Substitutions in a nanobody against the bacterial UPF0235 protein A3G31_00635

The surface that the nanobody covered on UPF0235 protein A3G31_00635 took in the target's N-terminal strand, neighbouring strands and nearby loops. All structures and effects on binding described here were computed, and only experiments could confirm them.

Target sequence: MQKTLLKIKVTPRSSKNEVKELSDGVLRIRLTSPPTEGKANEHLVKFLAEIFNIKKSDIRIVSGFKSREKLVEISAKSIQIPTIKKV

Starting nanobody: QVQLVESGGGSVQAGGSLRLSCAASGNTSSIFLMGWFRQAPGKEREGVAALIKSIGRTYYADSVKGRFTVSLDNAKNTVYLQMNSLKPEDTALYYCAALPAESWYAVRVFGEYDYWGQGTQVTVSA

Residues were numbered sequentially along each chain, not by an antibody scheme. At the start, the binder's CDR3 paired backbone to backbone with target Lys3, Leu5 and Lys7. CDR1 and CDR2 covered target Leu5, Val62 and Leu71, and CDR2 also reached Glu73. Each step made substitutions in the best design so far and was compared with it.

The first step was Tyr105→Ser in CDR3, where the tyrosine lay against target Val26 and Ile84 and shared a backbone hydrogen bond with Lys7. It was predicted to be harmless but no gain, and was not kept. Serine touched target Gly25 and preserved the backbone bond, suggesting that the tyrosine ring had added little.

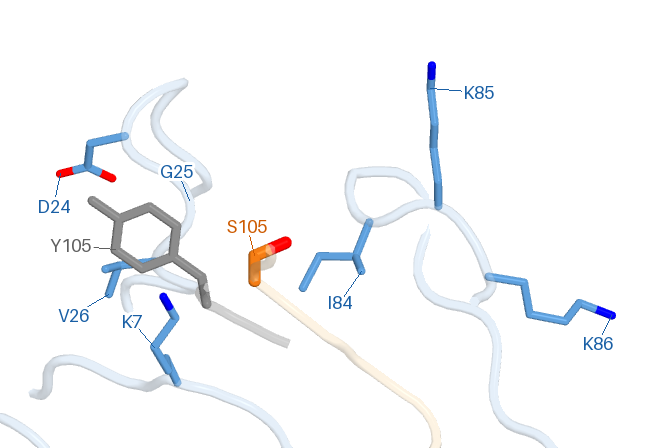
Tyr105→Ser near target Lys7, Gly25, Val26 and Ile84, with the old side chain gray, the new one orange and target residues blue. These views use one predicted model apiece and draw its polar contacts as dashes; the description keeps to bonds found in a majority of the models.

Arg108→Lys and Phe110→Ser came together in CDR3. The arginine rested on target Gln2 and hydrogen-bonded to the backbone of Ile81, while the phenylalanine only grazed Gln2. The modelled interface was about as good as before, and neither was adopted. Lysine gave up the arginine's contacts, but serine bonded to the backbone of target Met1, which may have compensated.

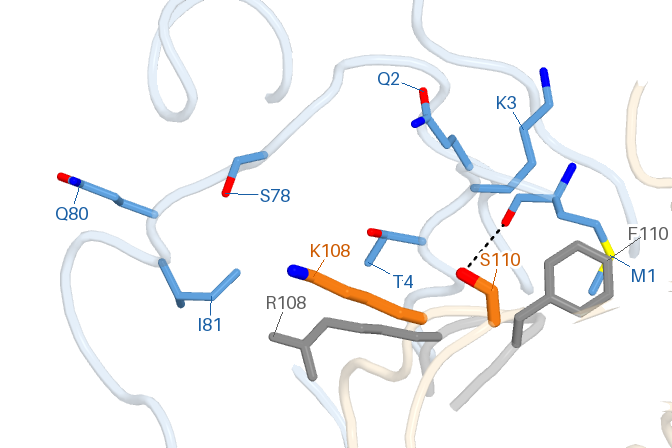
Arg108→Lys and Phe110→Ser near target Met1, Gln2, Lys3 and Ile81.

Glu102→Asp shortened a CDR3 side chain that just brushed target Lys7 and Lys86. The prediction hardly moved, so glutamate stayed. Aspartate offered the same charge and the same faint contacts, probably leaving the target little to distinguish.

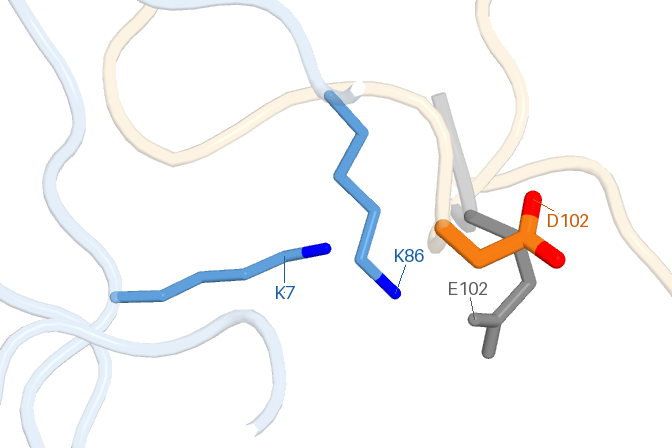
Glu102→Asp beside target Lys7 and Lys86.

Leu33→Tyr, Tyr59→Ser and Ser103→Lys spanned all three CDRs. Leu33 sat on target Leu5, Tyr59 lay against Lys3 and hydrogen-bonded to Glu73, and Ser103 skimmed Lys85 and Lys86. The set was predicted to be very harmful and was discarded. No reliable binding arrangement emerged, so crowding at position 33, loss of the tyrosine and charge repulsion at 103 all remained possible causes.

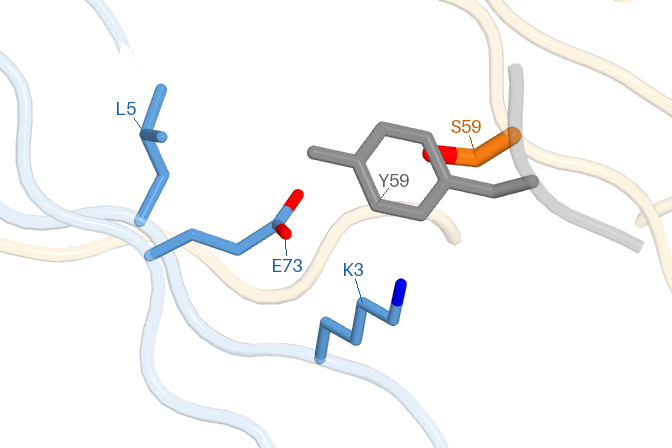
Tyr59→Ser with target Lys3, Leu5 and Glu73.

Another step combined Leu33→Gln, Glu102→Asp and Arg108→Leu, replacing residues that touched target Leu5, Lys7 and Lys86 (faintly), and Gln2 and Ile81, respectively. The modelled interface deteriorated sharply, and the nanobody could not be placed with confidence. Since Asp102 alone had been neutral, suspicion fell on the polar glutamine beside target Leu5 or on the leucine at 108. The starting design remained in place.

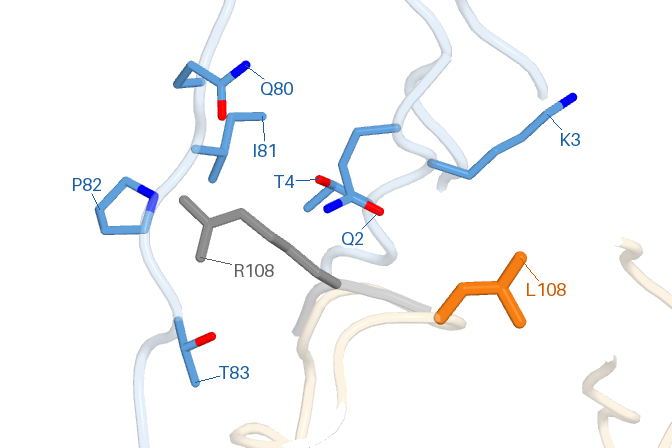
Arg108→Leu, laid onto the earlier design's pose, near target Gln2, Lys3 and Ile81.

Tyr59→Gln was paired with Leu99→Ile. The CDR2 tyrosine contacted target Lys3 and Glu73, whereas Leu99 in CDR3 had no lasting contact. The pair was predicted to be harmful and was dropped. Glutamine still touched target Lys3 but bonded to the backbone of Met1 instead of to Glu73. Losing that partner was a plausible cause, although Ile99, still away from the target, could have affected the loop.

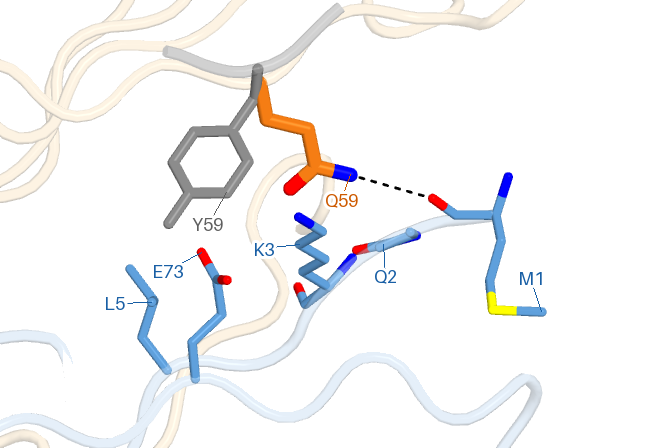
Tyr59→Gln among target Met1, Lys3, Leu5 and Glu73.

Ala101→Pro altered a CDR3 residue whose backbone hydrogen-bonded to target Lys7. In the model this was harmless, though it earned no place in the design. Proline made no persistent target contact, so that particular bond appeared dispensable.

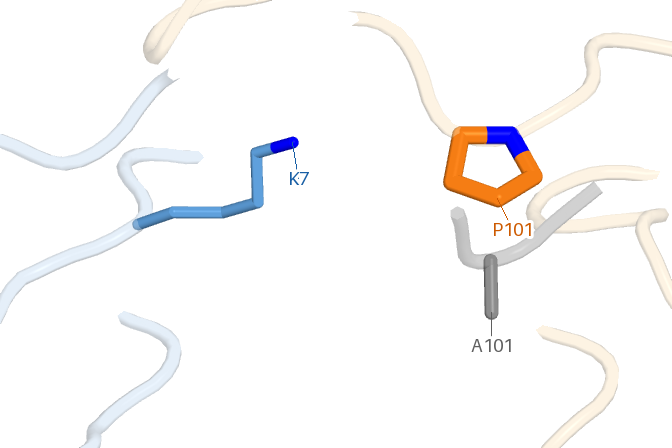
Ala101→Pro next to target Lys7.

Ile55→Trp, Tyr59→Lys and Ala106→Lys followed. In CDR2, Ile55 covered target Val62 and Tyr59 bonded to Glu73, while Ala106 in CDR3 lightly touched Leu5, Leu6 and the stretch from Ile81 to Ile84. The predicted harm was large, and the set was rejected. With no trustworthy complex to inspect, the added bulk, the missing tyrosine and a charge in largely nonpolar surroundings could not be told apart as causes.

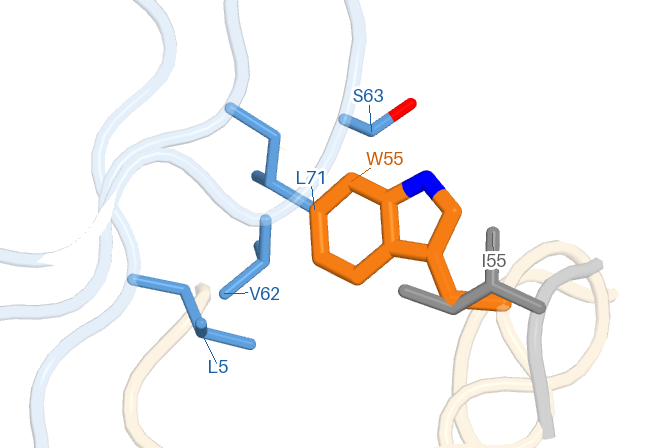
Ile55→Trp, laid onto the earlier design's pose, near target Leu5, Val62, Ser63 and Leu71.

Ser103→Glu, Tyr105→Trp and Val107→Thr all fell in CDR3. The serine grazed target Lys85 and Lys86, the tyrosine lay on Val26 and Ile84, and the valine paired with the backbone of Leu5. The modelled interface improved, and all three entered the best design so far. Tryptophan spread across target Leu6, Leu22, Gly25, Val26 and Leu27, while Thr107 kept the backbone pairing and Glu103 found no stable partner. Burial of the broad indole ring was the likeliest explanation, though this step did not isolate it.

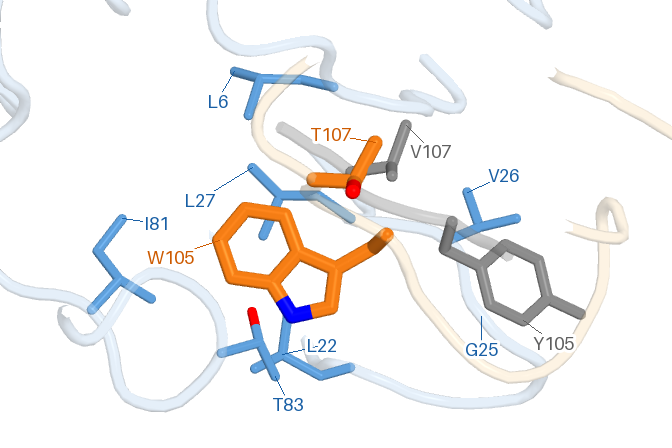
Tyr105→Trp and Val107→Thr with target Leu6, Leu22, Gly25, Val26 and Leu27.

Trp105→Ile then replaced the ring lying between target Leu6 and the Leu22 to Leu27 segment. This was predicted to be harmful, and tryptophan stayed. Isoleucine held the other contacts but no longer reached target Leu6, suggesting that this hollow rewarded size and shape as well as hydrophobicity.

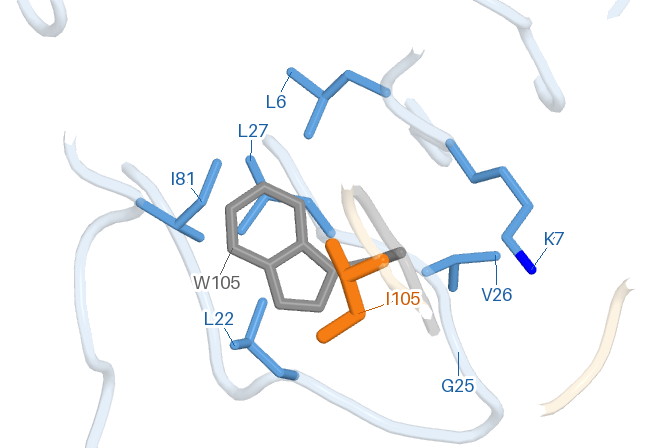
Trp105→Ile near target Leu6, Leu22, Val26 and Leu27.

Arg108→Trp, Val109→Thr and Gly111→Phe changed the far part of CDR3. Arg108 touched target Gln2, Val109 paired with the backbone of Lys3 and lay against Lys3 and Leu5, and Gly111 barely met Gln2. The modelled interface deteriorated badly, and none was retained. The nanobody shifted: Trp108 took over the pairing with target Lys3, Thr109 only brushed Gln2, Phe111 made no steady contact, and Trp105 lost target Leu6. A disturbed strand pairing seemed responsible, but could not be pinned on one substitution.

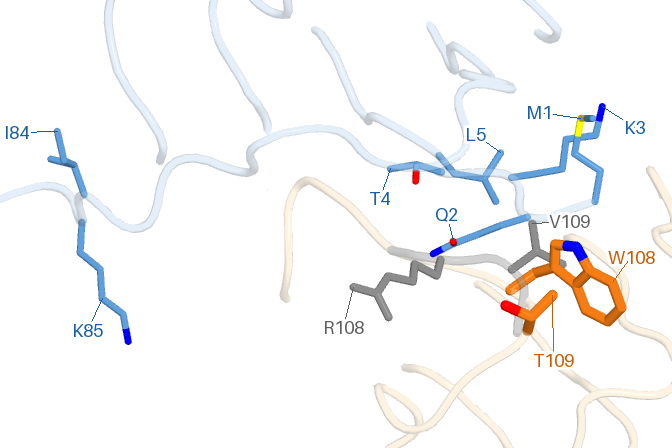
Arg108→Trp and Val109→Thr along target Gln2, Lys3, Thr4 and Leu5.

Tyr59→Phe removed only the hydroxyl from the ring that touched target Lys3 and hydrogen-bonded to Glu73. The model scored this as harmful, so tyrosine was retained. Phenylalanine still lay against both residues but could not form the bond, and binder Arg57 lost contact with target Val62 and sat close to the like-charged Lys3. The hydroxyl therefore seemed to matter, consistent with the poor showing of the earlier variants lacking Tyr59.

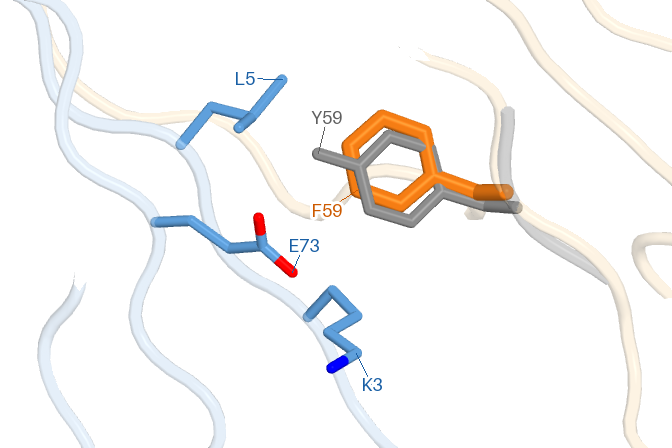
Tyr59→Phe beside target Lys3, Leu5 and Glu73.

Phe32→Gly removed the CDR1 side chain covering target Leu5 and Leu71. It was predicted to be severely harmful and went no further. Glycine made no lasting contact, and binder Trp104 lost its backbone bond to target Lys7. An empty space with no replacement interaction, perhaps with a looser loop, probably accounted for the loss.

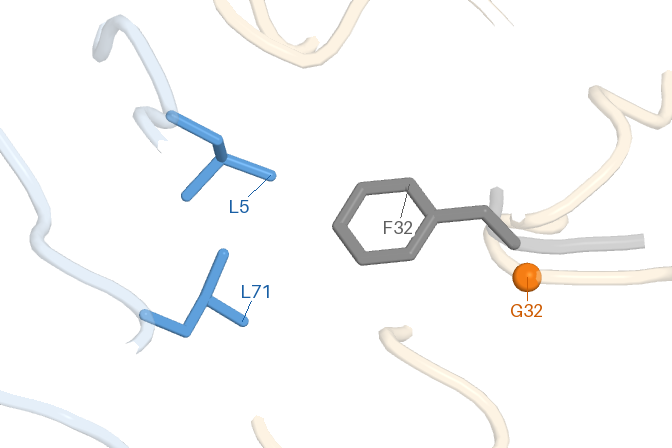
Phe32→Gly over target Leu5 and Leu71.

Trp105→Val and Arg108→Met replaced the ring in the hollow by target Leu6 and the arginine on Gln2. The modelled interface deteriorated, and the pair was set aside. Methionine still touched target Gln2. Valine gained contact with Ile84 but, like isoleucine, missed Leu6, which made it the more likely cause.

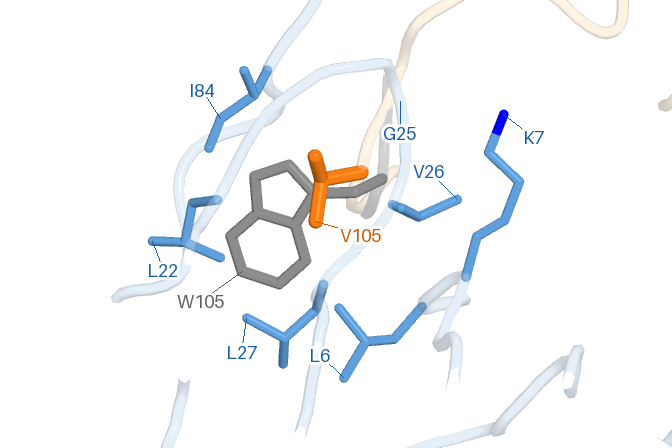
Trp105→Val with target Leu6, Val26, Leu27 and Ile84.

Ala106→Ile enlarged a CDR3 residue that only skimmed target Leu5, Leu6, Thr83 and Ile84. This was predicted to be helpful and became part of the best design so far. Isoleucine settled against target Thr4 and Leu6, apparently filling space that alanine had left open beside the paired strand.

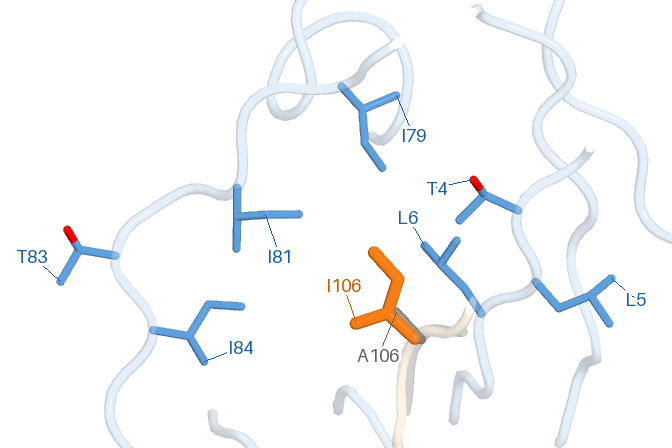
Ala106→Ile near target Thr4, Leu6, Ile81 and Ile84.

Trp104→Ile changed a CDR3 residue that lay against target Lys7 and bonded to it through its backbone. The predicted effect was harmful, and the design stayed as it was. Isoleucine kept the bond but lost the side-chain contact, so the ring's cover of the lysine had probably been useful in this setting.

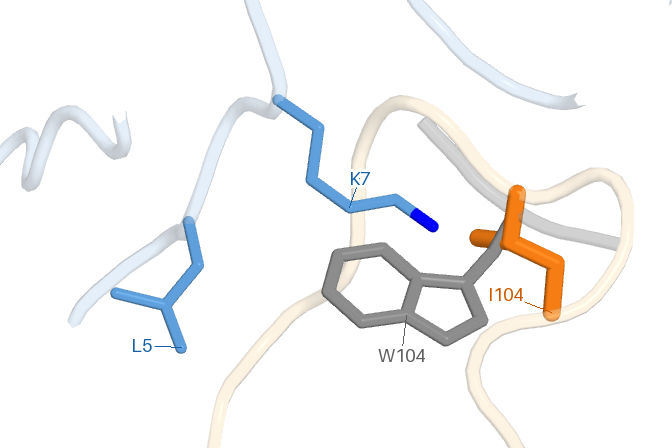
Trp104→Ile beside target Leu5 and Lys7.

Phe32→Gln came with Arg57→Tyr. Phe32 covered target Leu5 and Leu71, while Arg57 in CDR2 touched Val62 and formed a salt bridge with Glu73 but sat near the positive Arg60. Together they were predicted to be harmless, without a gain, and were not carried forward. Glutamine hydrogen-bonded to target Lys7, tyrosine bonded to Arg60, and binder Trp104 came into contact with Leu71. These interactions and the relief of repulsion may have offset the losses, so Phe32 was not irreplaceable.

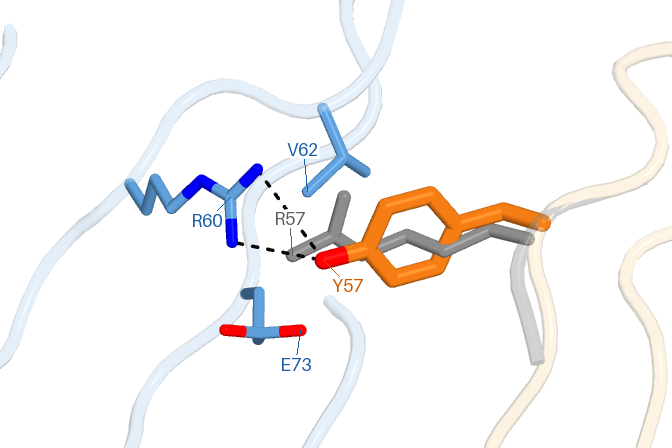
Arg57→Tyr with target Arg60, Val62 and Glu73.

Glu102→Arg was combined with Trp104→Ile. The glutamate by then had no steady target contact, and the tryptophan lay against target Lys7. The modelled interface improved, and both were adopted. The backbones of Arg102 and Ile104 bonded to target Lys7, while binder Ala101 let go of it. Binder Glu103 reached target Asp24, and Trp105 traded Leu22 for Glu21 and gained a backbone bond with Gly25. Because Ile104 alone had been harmful in the same design, Arg102 made the difference, possibly by reseating the loop, since its side chain showed no salt bridge.

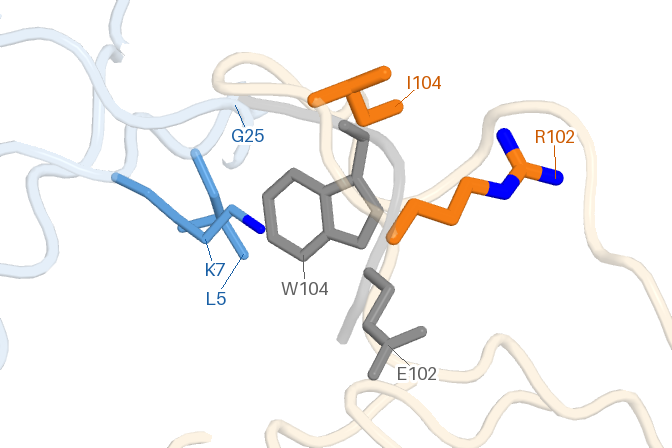
Glu102→Arg and Trp104→Ile near target Leu5, Lys7 and Gly25.

Ile104→Trp, Trp105→Phe and Ile106→Leu changed consecutive CDR3 residues. Ile104 bonded to target Lys7, Ile106 rested on Thr4 and Leu6, and Trp105 now contacted Leu6, Glu21, Val26, Leu27, Phe52, Ile81 and Ile84. The combination was predicted to be very harmful and was discarded. Leu106 kept the isoleucine's contacts and added others, but Phe105 touched only target Lys7, and positions 102 and 104 lost their backbone bonds to that lysine. The vacated hollow was a likely cause, though not an isolated one.

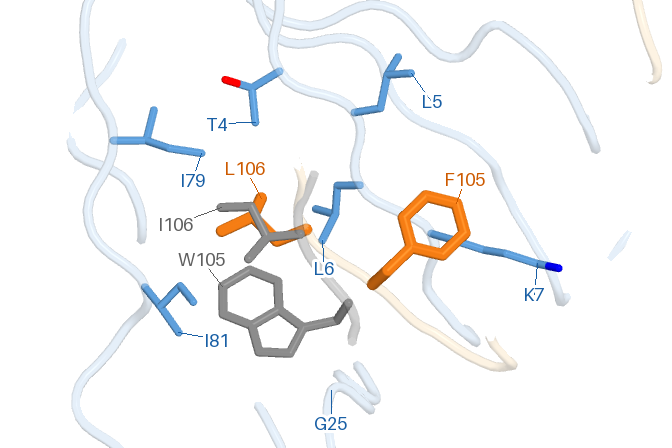
Trp105→Phe and Ile106→Leu near target Thr4, Leu6, Lys7 and Ile81.

The best design overall carried Glu102→Arg, Ser103→Glu, Trp104→Ile, Tyr105→Trp, Ala106→Ile and Val107→Thr, all in CDR3. It was predicted to be far better than the start, with a confidently modelled interface.

Final nanobody: QVQLVESGGGSVQAGGSLRLSCAASGNTSSIFLMGWFRQAPGKEREGVAALIKSIGRTYYADSVKGRFTVSLDNAKNTVYLQMNSLKPEDTALYYCAALPAREIWITRVFGEYDYWGQGTQVTVSA

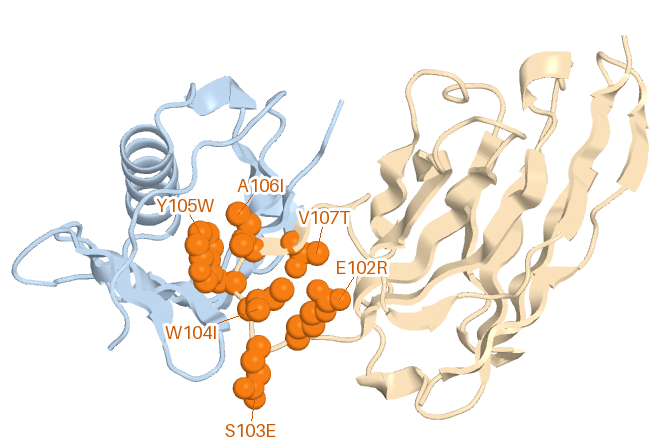
The whole final complex, with the target pale blue, the binder pale orange and side chains that differ from the start as orange spheres.

The predictions favored a binder whose CDR3 paired with the backbone of target Lys3, Leu5 and Lys7 through positions 109, 107 and 105. Alongside that pairing, they favored tryptophan at 105 in the hollow lined by target Leu6, Val26 and Leu27, and isoleucine at 106 against Thr4 and Leu6. Isoleucine at 104 was favored only together with arginine at 102. Outside CDR3, the preferred design had tyrosine at 59, offering its hydroxyl to target Glu73, and nonpolar Phe32, Leu33 and Ile52 over the patch formed by target Leu5 and Leu71, although glutamine at 32 was tolerated alongside Tyr57.

The predictions argued against shrinking Trp105, removing the hydroxyl at 59 or leaving position 32 without a side chain. Replacing Leu33, placing lysine at 106 and disturbing the pairing at Val109 also accompanied large predicted losses, but only in combinations, so those warnings were less certain.